Biochemist: A loop tryptophan stands out in this site on the target, an iron-containing alcohol dehydrogenase from Bacillota.

The target sequence is: ARANLMWCSSNAINGLLKKGAEVKWCVHGMEHQLSAVYDVTHGEGLAILTPVWMEYILDQKVDAFATYGINVWNIDAKKDKRTIAKEAIEKTKHFLFDELGCPRTLHEVGITDEKNFKAMAEKAVCKGSFVDLSVEDIVEIYRRAL

The starting minibinder, with two helices, is: MPDPMFAPIIRRLLRMLRRELRRMRSRGGPGSHERDELIELIVVILAYPLERADDDDEDERRHS

This is the structural model for those sequences.
């Protein structure tokens, strides 16, 4: 087990992981604000926000989510691409919530209202990301994560 | 930095991390810190195929 984690931390693997984290995904910025304002761990915040973000941008990135589903979840590539993309998001949710036991919603970690969401979204906004999201988009993602 | 050669590496990493998380559960579960770190790593790994798939459509993405 520890040997497998050591293998995952090799320079090539670390480079891959750092580049994945450095993709301009607003999700990391959104989670950073979540942890800054509330007592939510980084991993749990990412687990809550990532599926909501995927669902929110699905129609803009169907091909990317389909490729993700085929490569990561081995979904049948002969299916309709939108069906593959939706299945990929559902498999992600099952893995995070049911297999890993992560909380599903902000409510489950004690966040029950929207009062801080606008200010958090203003700091989470970035440009040149996978999908550029406005402040209003980010507020809506937080709202949907309740 | 999209690179098609990383897709098999990503799948292998995910299998290894799943196995490690299952082992933690069978031993009574990880400490919350260790589990949190593995969850973060898994989410980061899940992001990589999306970056790769998007590189050829960067301009169209911004206009969508």
């Amino acid at each position: 087990a520890r040997a497998n984690l050591m293998w995952c931390s090799s320079n090539a693997i670390n480079g891959l992981l750092k580049k994945g984290a450095e993709v301009k995904w607003c999700v990391h910025g959104m989670e950073h604000q979540l942890s800054a304002v509330y007592d939510v761990t980084h991993g749990e915040g990412l687990a809550i926000l990532t599926p909501v973000w995927m669902e929110y941008i699905l129609d803009q990135k169907v091909d990317a989510f389909a490729t993700y589903g085929i490569n990561v979840w081995n979904i049948d590539a002969k299916k309709d691409k939108r069906t593959i993309a939706k299945e990929a998001i559902e498999k992600t949710k099952h893995f995070l919530f049911d297999e890993l036991g992560c909380p599903r919603t902000l409510h489950e970690v004690g966040i029950t209202d929207e009062k801080n969401f606008k200010a958090m979204a203003e700091k989470a906004v970035c440009k040149g990301s996978f999908v550029d999201l406005s402040v209003e988009d980010i507020v809506e993602i937080y709202r949907r994560a309740l | 930095m999209p690179d098609p050669m990383f897709a098999p590496i990503i799948r292998r990493l995910l299998r290894m991390l799943r196995r490690e998380l299952r082992r933690m559960r069978s031993r009574g579960g990880p400490g919350s810190h260790e589990r949190d770190e593995l969850i973060e790593l898994i989410v980061v790994i899940l992001a990589y195929p999306l970056e790769r798939a998007d590189d050829d459509d960067e301009d169209e993405r911004r206009h969508s």

What kind of evidence do we have?

Structural biologist: All structures and outcomes here are computed, and none is measured. Each variant mutates the binder and is compared with the template, the best design so far.

Biochemist: The first variant combines R18W in helix 1 with I39M and L50Y in helix 2. What do the original residues touch?

Structural biologist: Arg18 meets target Phe95, Ile39 meets Gly43 and Cys102, and Leu50 sits among Trp53, Ala64, Phe65, Tyr68 and Phe130. The calculation disfavors the variant and finds no reliable pose. Tyrosine may crowd that aromatic pocket, but any of the three could be responsible.

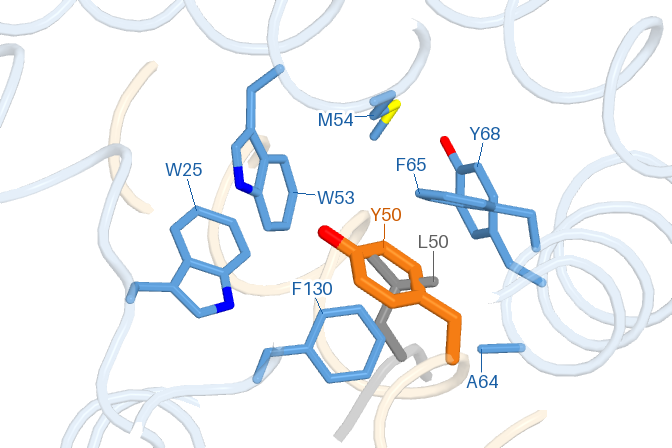
L50Y near target Trp53, Tyr68 and Phe130, with the old side chain gray, the new one orange and target residues blue. Here and below, any dashes link polar atoms that lie close in one sampled model; the discussion ignores those that don't recur across predictions.

Biochemist: What about E20L and A47L, where glutamate contacts target Leu5 and alanine contacts the loop's Trp25?

Structural biologist: This pair is favored and becomes the template. The pose shifts, and Leu20 has no consistent partner, while Leu47 reaches both target Trp25 and Trp53. Filling space between the rings plausibly helps, though neither mutation is tested alone.

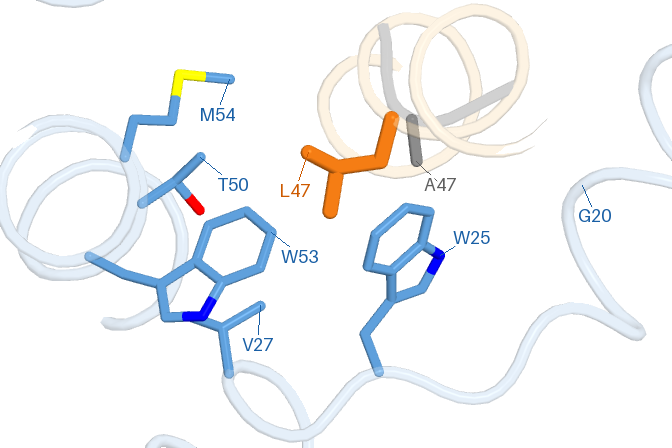
A47L beside target Trp25 and Trp53.

Biochemist: Now take L46Y, L50I and D54N, all in helix 2.

Structural biologist: Leu46 lies against target Trp73, Leu50 fills its pocket, and Asp54 forms a salt bridge with target Lys61. The variant is strongly disfavored, with no dependable placement. Altered hydrophobic shapes and the lost charge are all suspects.

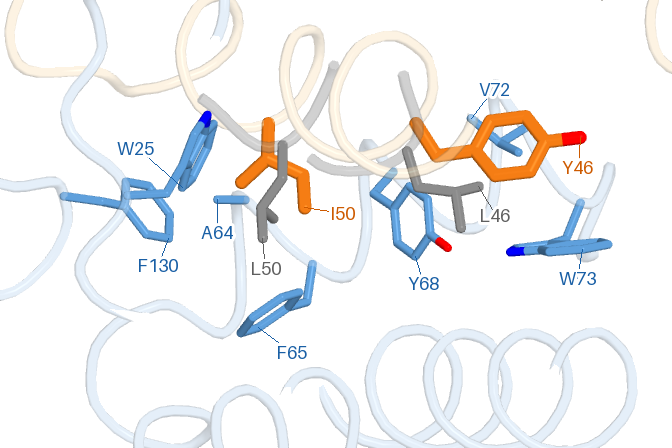
L50I and L46Y among target Phe65, Tyr68, Trp73 and Phe130.

Biochemist: How do L20R, D36N and I39E fare?

Structural biologist: Leu20 has no regular contact, Asp36 hydrogen-bonds to target Thr41 and the backbone of His42, Gly43 and Glu44, and Ile39 rests on Gly43 and Cys102. The calculation heavily disfavors them and cannot place the binder confidently. Backbone NH groups suit a carboxylate, so asparagine may be a poor substitute, though it isn't isolated.

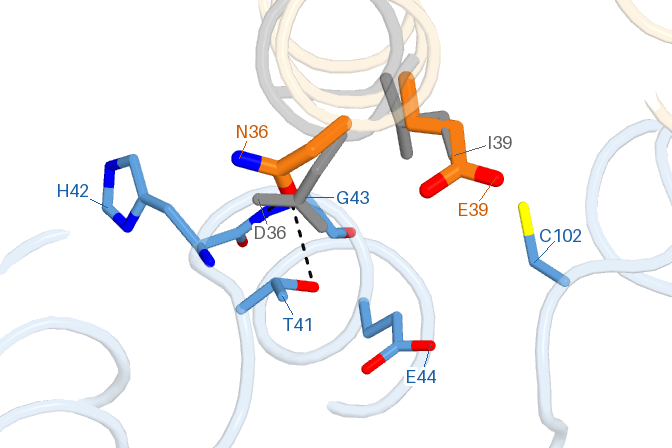
D36N and I39E near target Thr41, Gly43 and Cys102.

Biochemist: And L41F with L50R, replacing the leucines on target Leu17 and in the aromatic pocket?

Structural biologist: That is also disfavored by a wide margin, without a trustworthy pose. Burying arginine's charge is probably costly, although the bulkier Phe41 may contribute.

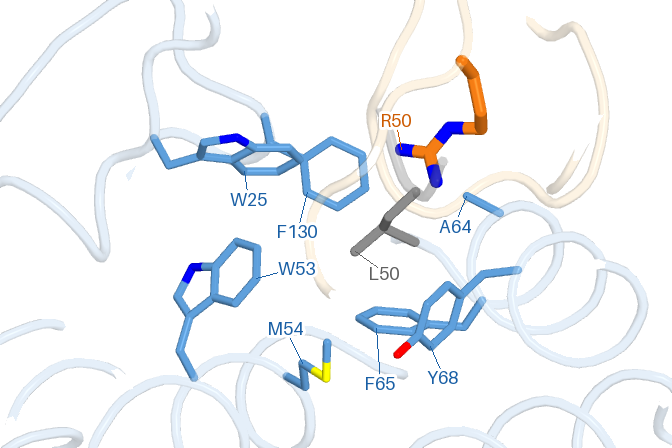
L50R, laid onto the template's pose, among target Trp53, Phe65, Tyr68 and Phe130.

Biochemist: I9F changes a helix 1 residue with no stable target contact. What happens?

Structural biologist: The calculation favors it, so it joins the template. Phe9 reaches target Ala12, while binder Leu21 loses Leu100. The larger ring probably covers surface that isoleucine cannot reach.

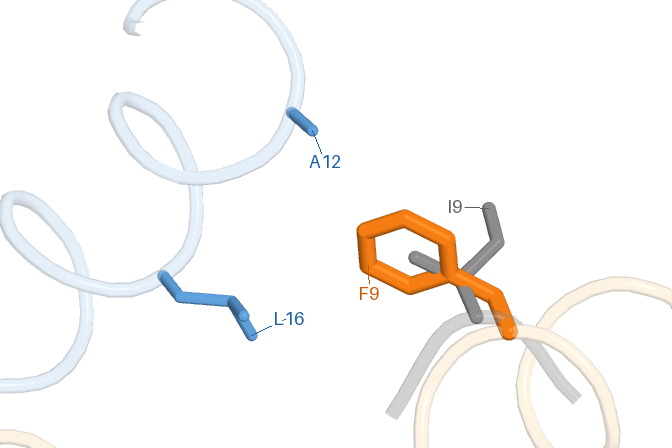
I9F near target Ala12 and Leu16.

Biochemist: What do I10A and R11K replace?

Structural biologist: Ile10 packs against target Leu16 and Val72. Arg11 hydrogen-bonds to the target's Asn71 backbone and touches Val72 and Asn74. The pair is sharply disfavored. Ala10 keeps no steady contact and Lys11 only grazes its partners, suggesting that helix 1 loses an anchor.

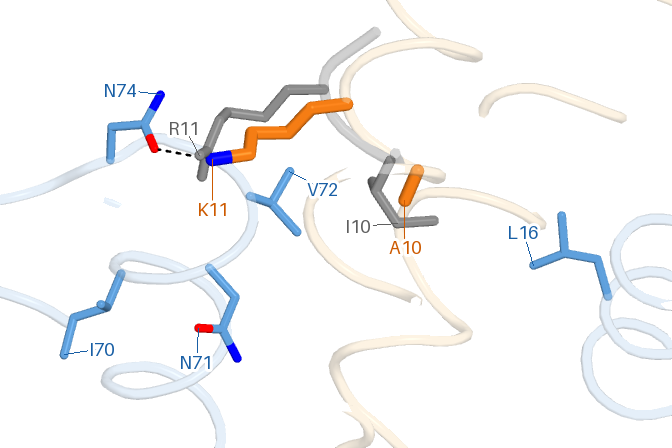
R11K and I10A near target Leu16, Asn71, Val72 and Asn74.

Biochemist: Leu13 only brushes target Ile13 and Leu16. How does L13V do?

Structural biologist: It comes out disfavored. Valine retains just a faint touch on Ile13, yet binder Phe9, Leu21 and Arg25 gain contacts, so the contacts don't explain the result.

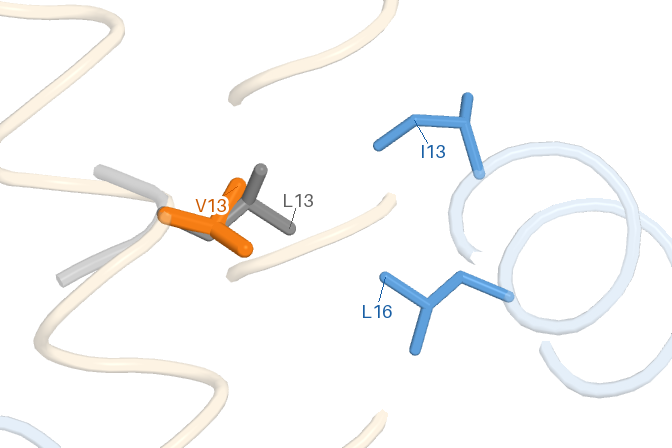
L13V beside target Ile13 and Leu16.

Biochemist: Consider V44H, L46N and E51K.

Structural biologist: Val44 sits on target Gly20, Leu46 on Trp73 and Leu96, and Glu51 on Val23 and Trp25. The calculation disfavors the set. His44 hydrogen-bonds to target His28, Asn46 does so to Tyr68, and Lys51 lies against Trp25 and Phe130. The new bonds may not repay the lost hydrophobic packing.

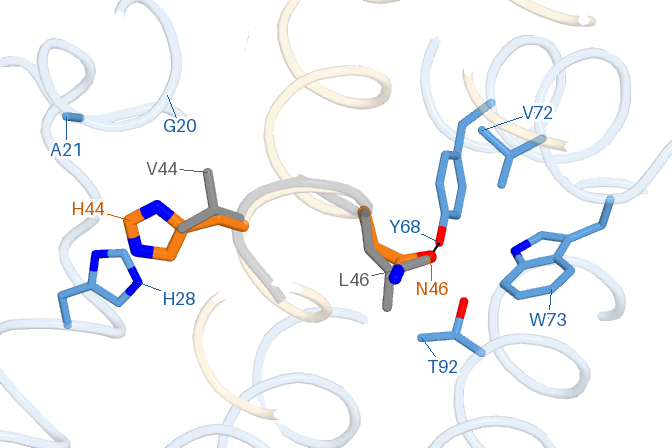
L46N and V44H near target Gly20, His28, Tyr68 and Trp73.

Biochemist: What of E40M, where glutamate touches target His42 and Leu46, together with L46I at the binder leucine facing Trp73 and Leu96?

Structural biologist: The template is favored over this variant. Met40 keeps the same partners, but Ile46 trades its own for target Tyr68. Leucine's shape may matter beyond its hydrophobicity, though E40M could share the blame.

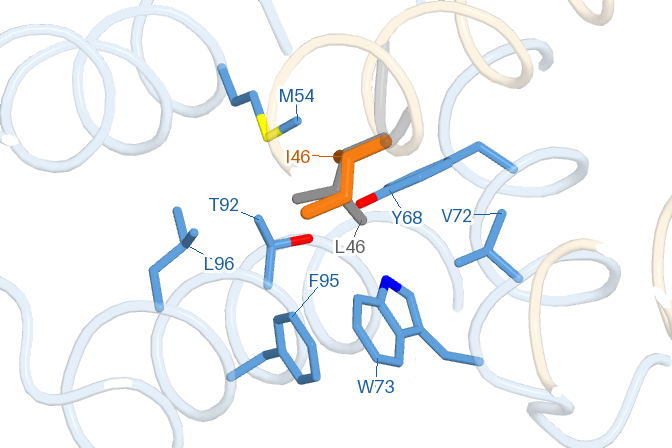
L46I among target Tyr68, Trp73 and Leu96.

Biochemist: Suppose R11K comes alone, replacing the arginine bonded to target Asn71.

Structural biologist: It is disfavored, though less than with I10A, which suggests Ile10 matters too. Lys11 keeps target Val72 and hydrogen-bonds to Asn74, but loses the Asn71 backbone. Binder Leu41 and Tyr48 also lose contacts. Arginine's broad guanidinium group seems to offer more than charge.

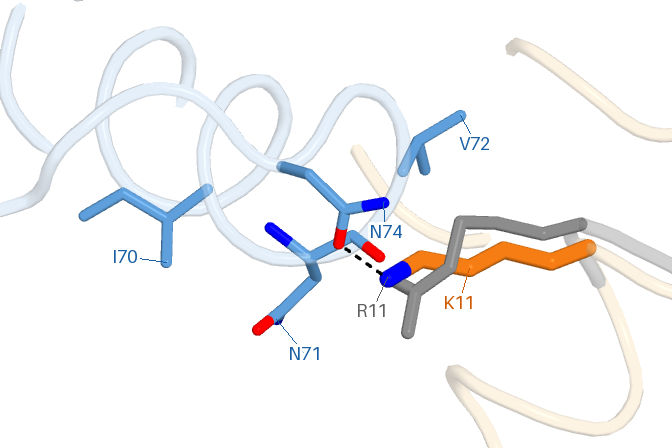
R11K beside target Asn71, Val72 and Asn74.

Biochemist: And E51Q, at the glutamate against target Val23 and Trp25?

Structural biologist: The calculation is essentially indifferent, and the template stays. Glutamine keeps both contacts, so the negative charge appears dispensable.

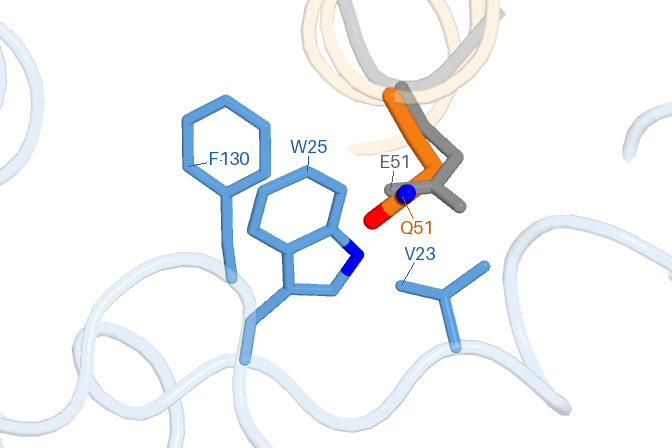
E51Q beside target Val23 and Trp25.

Biochemist: What about R18L, M24H and A53S?

Structural biologist: Arg18 lies along target Phe95 and Leu100 and forms a salt bridge with Glu99. Met24 has no steady partner, and Ala53 touches target Ala64 and Thr67. The combination is strongly disfavored and yields no credible pose. Losing the salt bridge is one plausible cause.

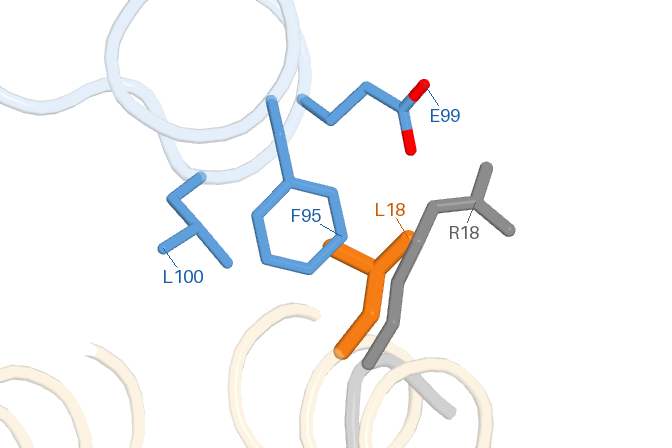
R18L near target Phe95, Glu99 and Leu100.

Biochemist: R18A, E37N and L47E change that same arginine, a glutamate without regular contacts, and the leucine between the target tryptophans. The result?

Structural biologist: The calculation disfavors them. Ala18 keeps only target Phe95, Asn37 remains unengaged, and Glu47 keeps Trp25 but loses Trp53. The missing salt bridge and a carboxylate among aromatic rings could both hurt.

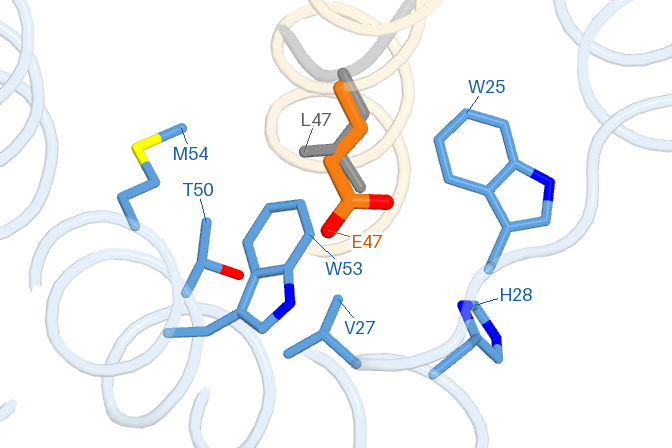
L47E near target Trp25 and Trp53.

Biochemist: How about L13V, I39E and P49M?

Structural biologist: Leu13 grazes target Ile13 and Leu16, Ile39 meets Gly43 and Cys102, and Pro49 touches Val72. This variant is favored and becomes the template. Val13 packs against Ile13, Glu39 keeps the same partners, and Met49 adds Tyr68 to Val72. Methionine offers reach and restores a backbone NH within the helix. Since L13V alone is disfavored, P49M is an appealing explanation, but it isn't isolated. Evidently Glu39 can be accommodated, despite its earlier appearance in a disfavored variant.

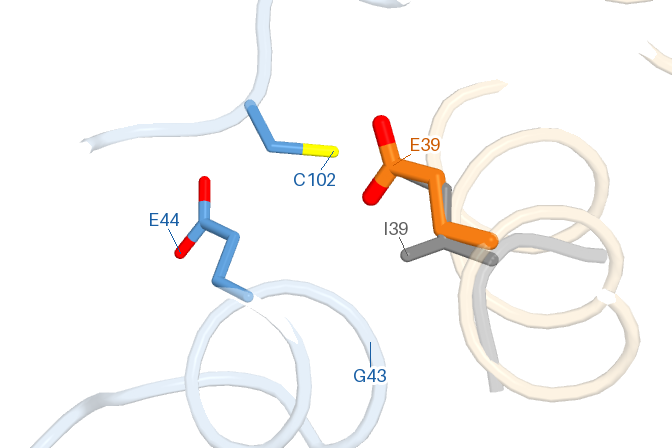
I39E beside target Gly43, Glu44 and Cys102.

Biochemist: And M24V, D57V and E60R?

Structural biologist: Met24 and Glu60 lack steady contacts, while Asp57 touches target Asp63 and hydrogen-bonds to Thr67 and the Ala64 backbone. The calculation favors the trio, and all three are kept. Val24 stays unengaged, Val57 packs on Asp63, and Arg60 takes over bonding to Thr67. Removing negative charge near the target's Asp63 may help, though the credit cannot be divided.

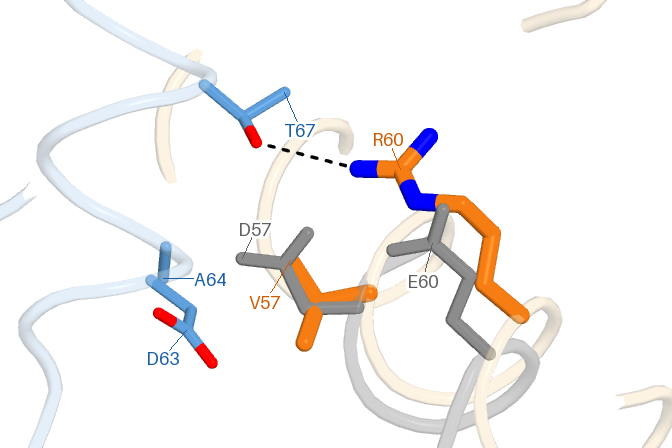
D57V and E60R near target Asp63, Ala64 and Thr67.

Biochemist: Which design is best overall?

Structural biologist: That last one, which the calculation strongly favors over the start, with a confidently predicted interface. It carries I9F, L13V, E20L, M24V, I39E, A47L, P49M, D57V and E60R.

Its sequence is: MPDPMFAPFIRRVLRMLRRLLRRVRSRGGPGSHERDELEELIVVILLYMLERADDDVEDRRRHS

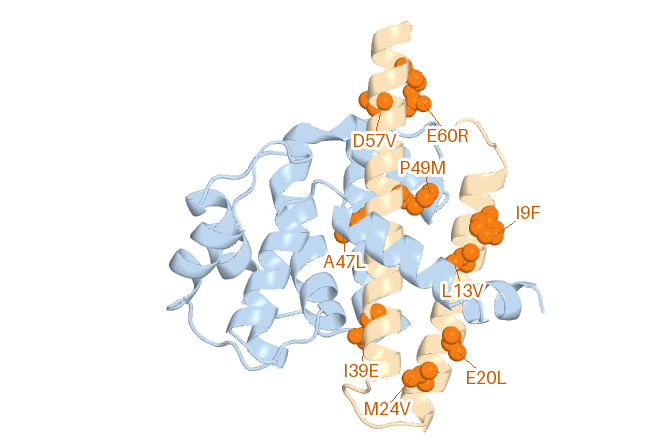
The whole final complex, with the target pale blue, the binder pale orange and side chains that differ from the start as orange spheres.

Biochemist: So what does this target want from a binder?

Structural biologist: The predictions favor a hydrophobic face on helix 2: Leu50 in the target's aromatic pocket, Leu46 against Trp73, Leu47 against Trp53, and Met49 over Tyr68 and Val72. Around it they favor binder Asp36 at target Thr41 and Gly43, Asp54 at Lys61, and Arg60 at Thr67. On helix 1, they favor Arg11 at the target's Asn71 backbone, Arg18 at Glu99, and large hydrophobic residues at positions 9 and 10, although those two lack steady contacts in the final model.

They argue against polar or reshaped side chains at binder positions 46 and 50, charge at 47, replacing the arginines at 11 and 18, and probably acidic residues near target Asp63. Position 51 accepts glutamate or glutamine. Because most mutations come in groups, the clearest single preferences are Phe9 over isoleucine and Arg11 over lysine.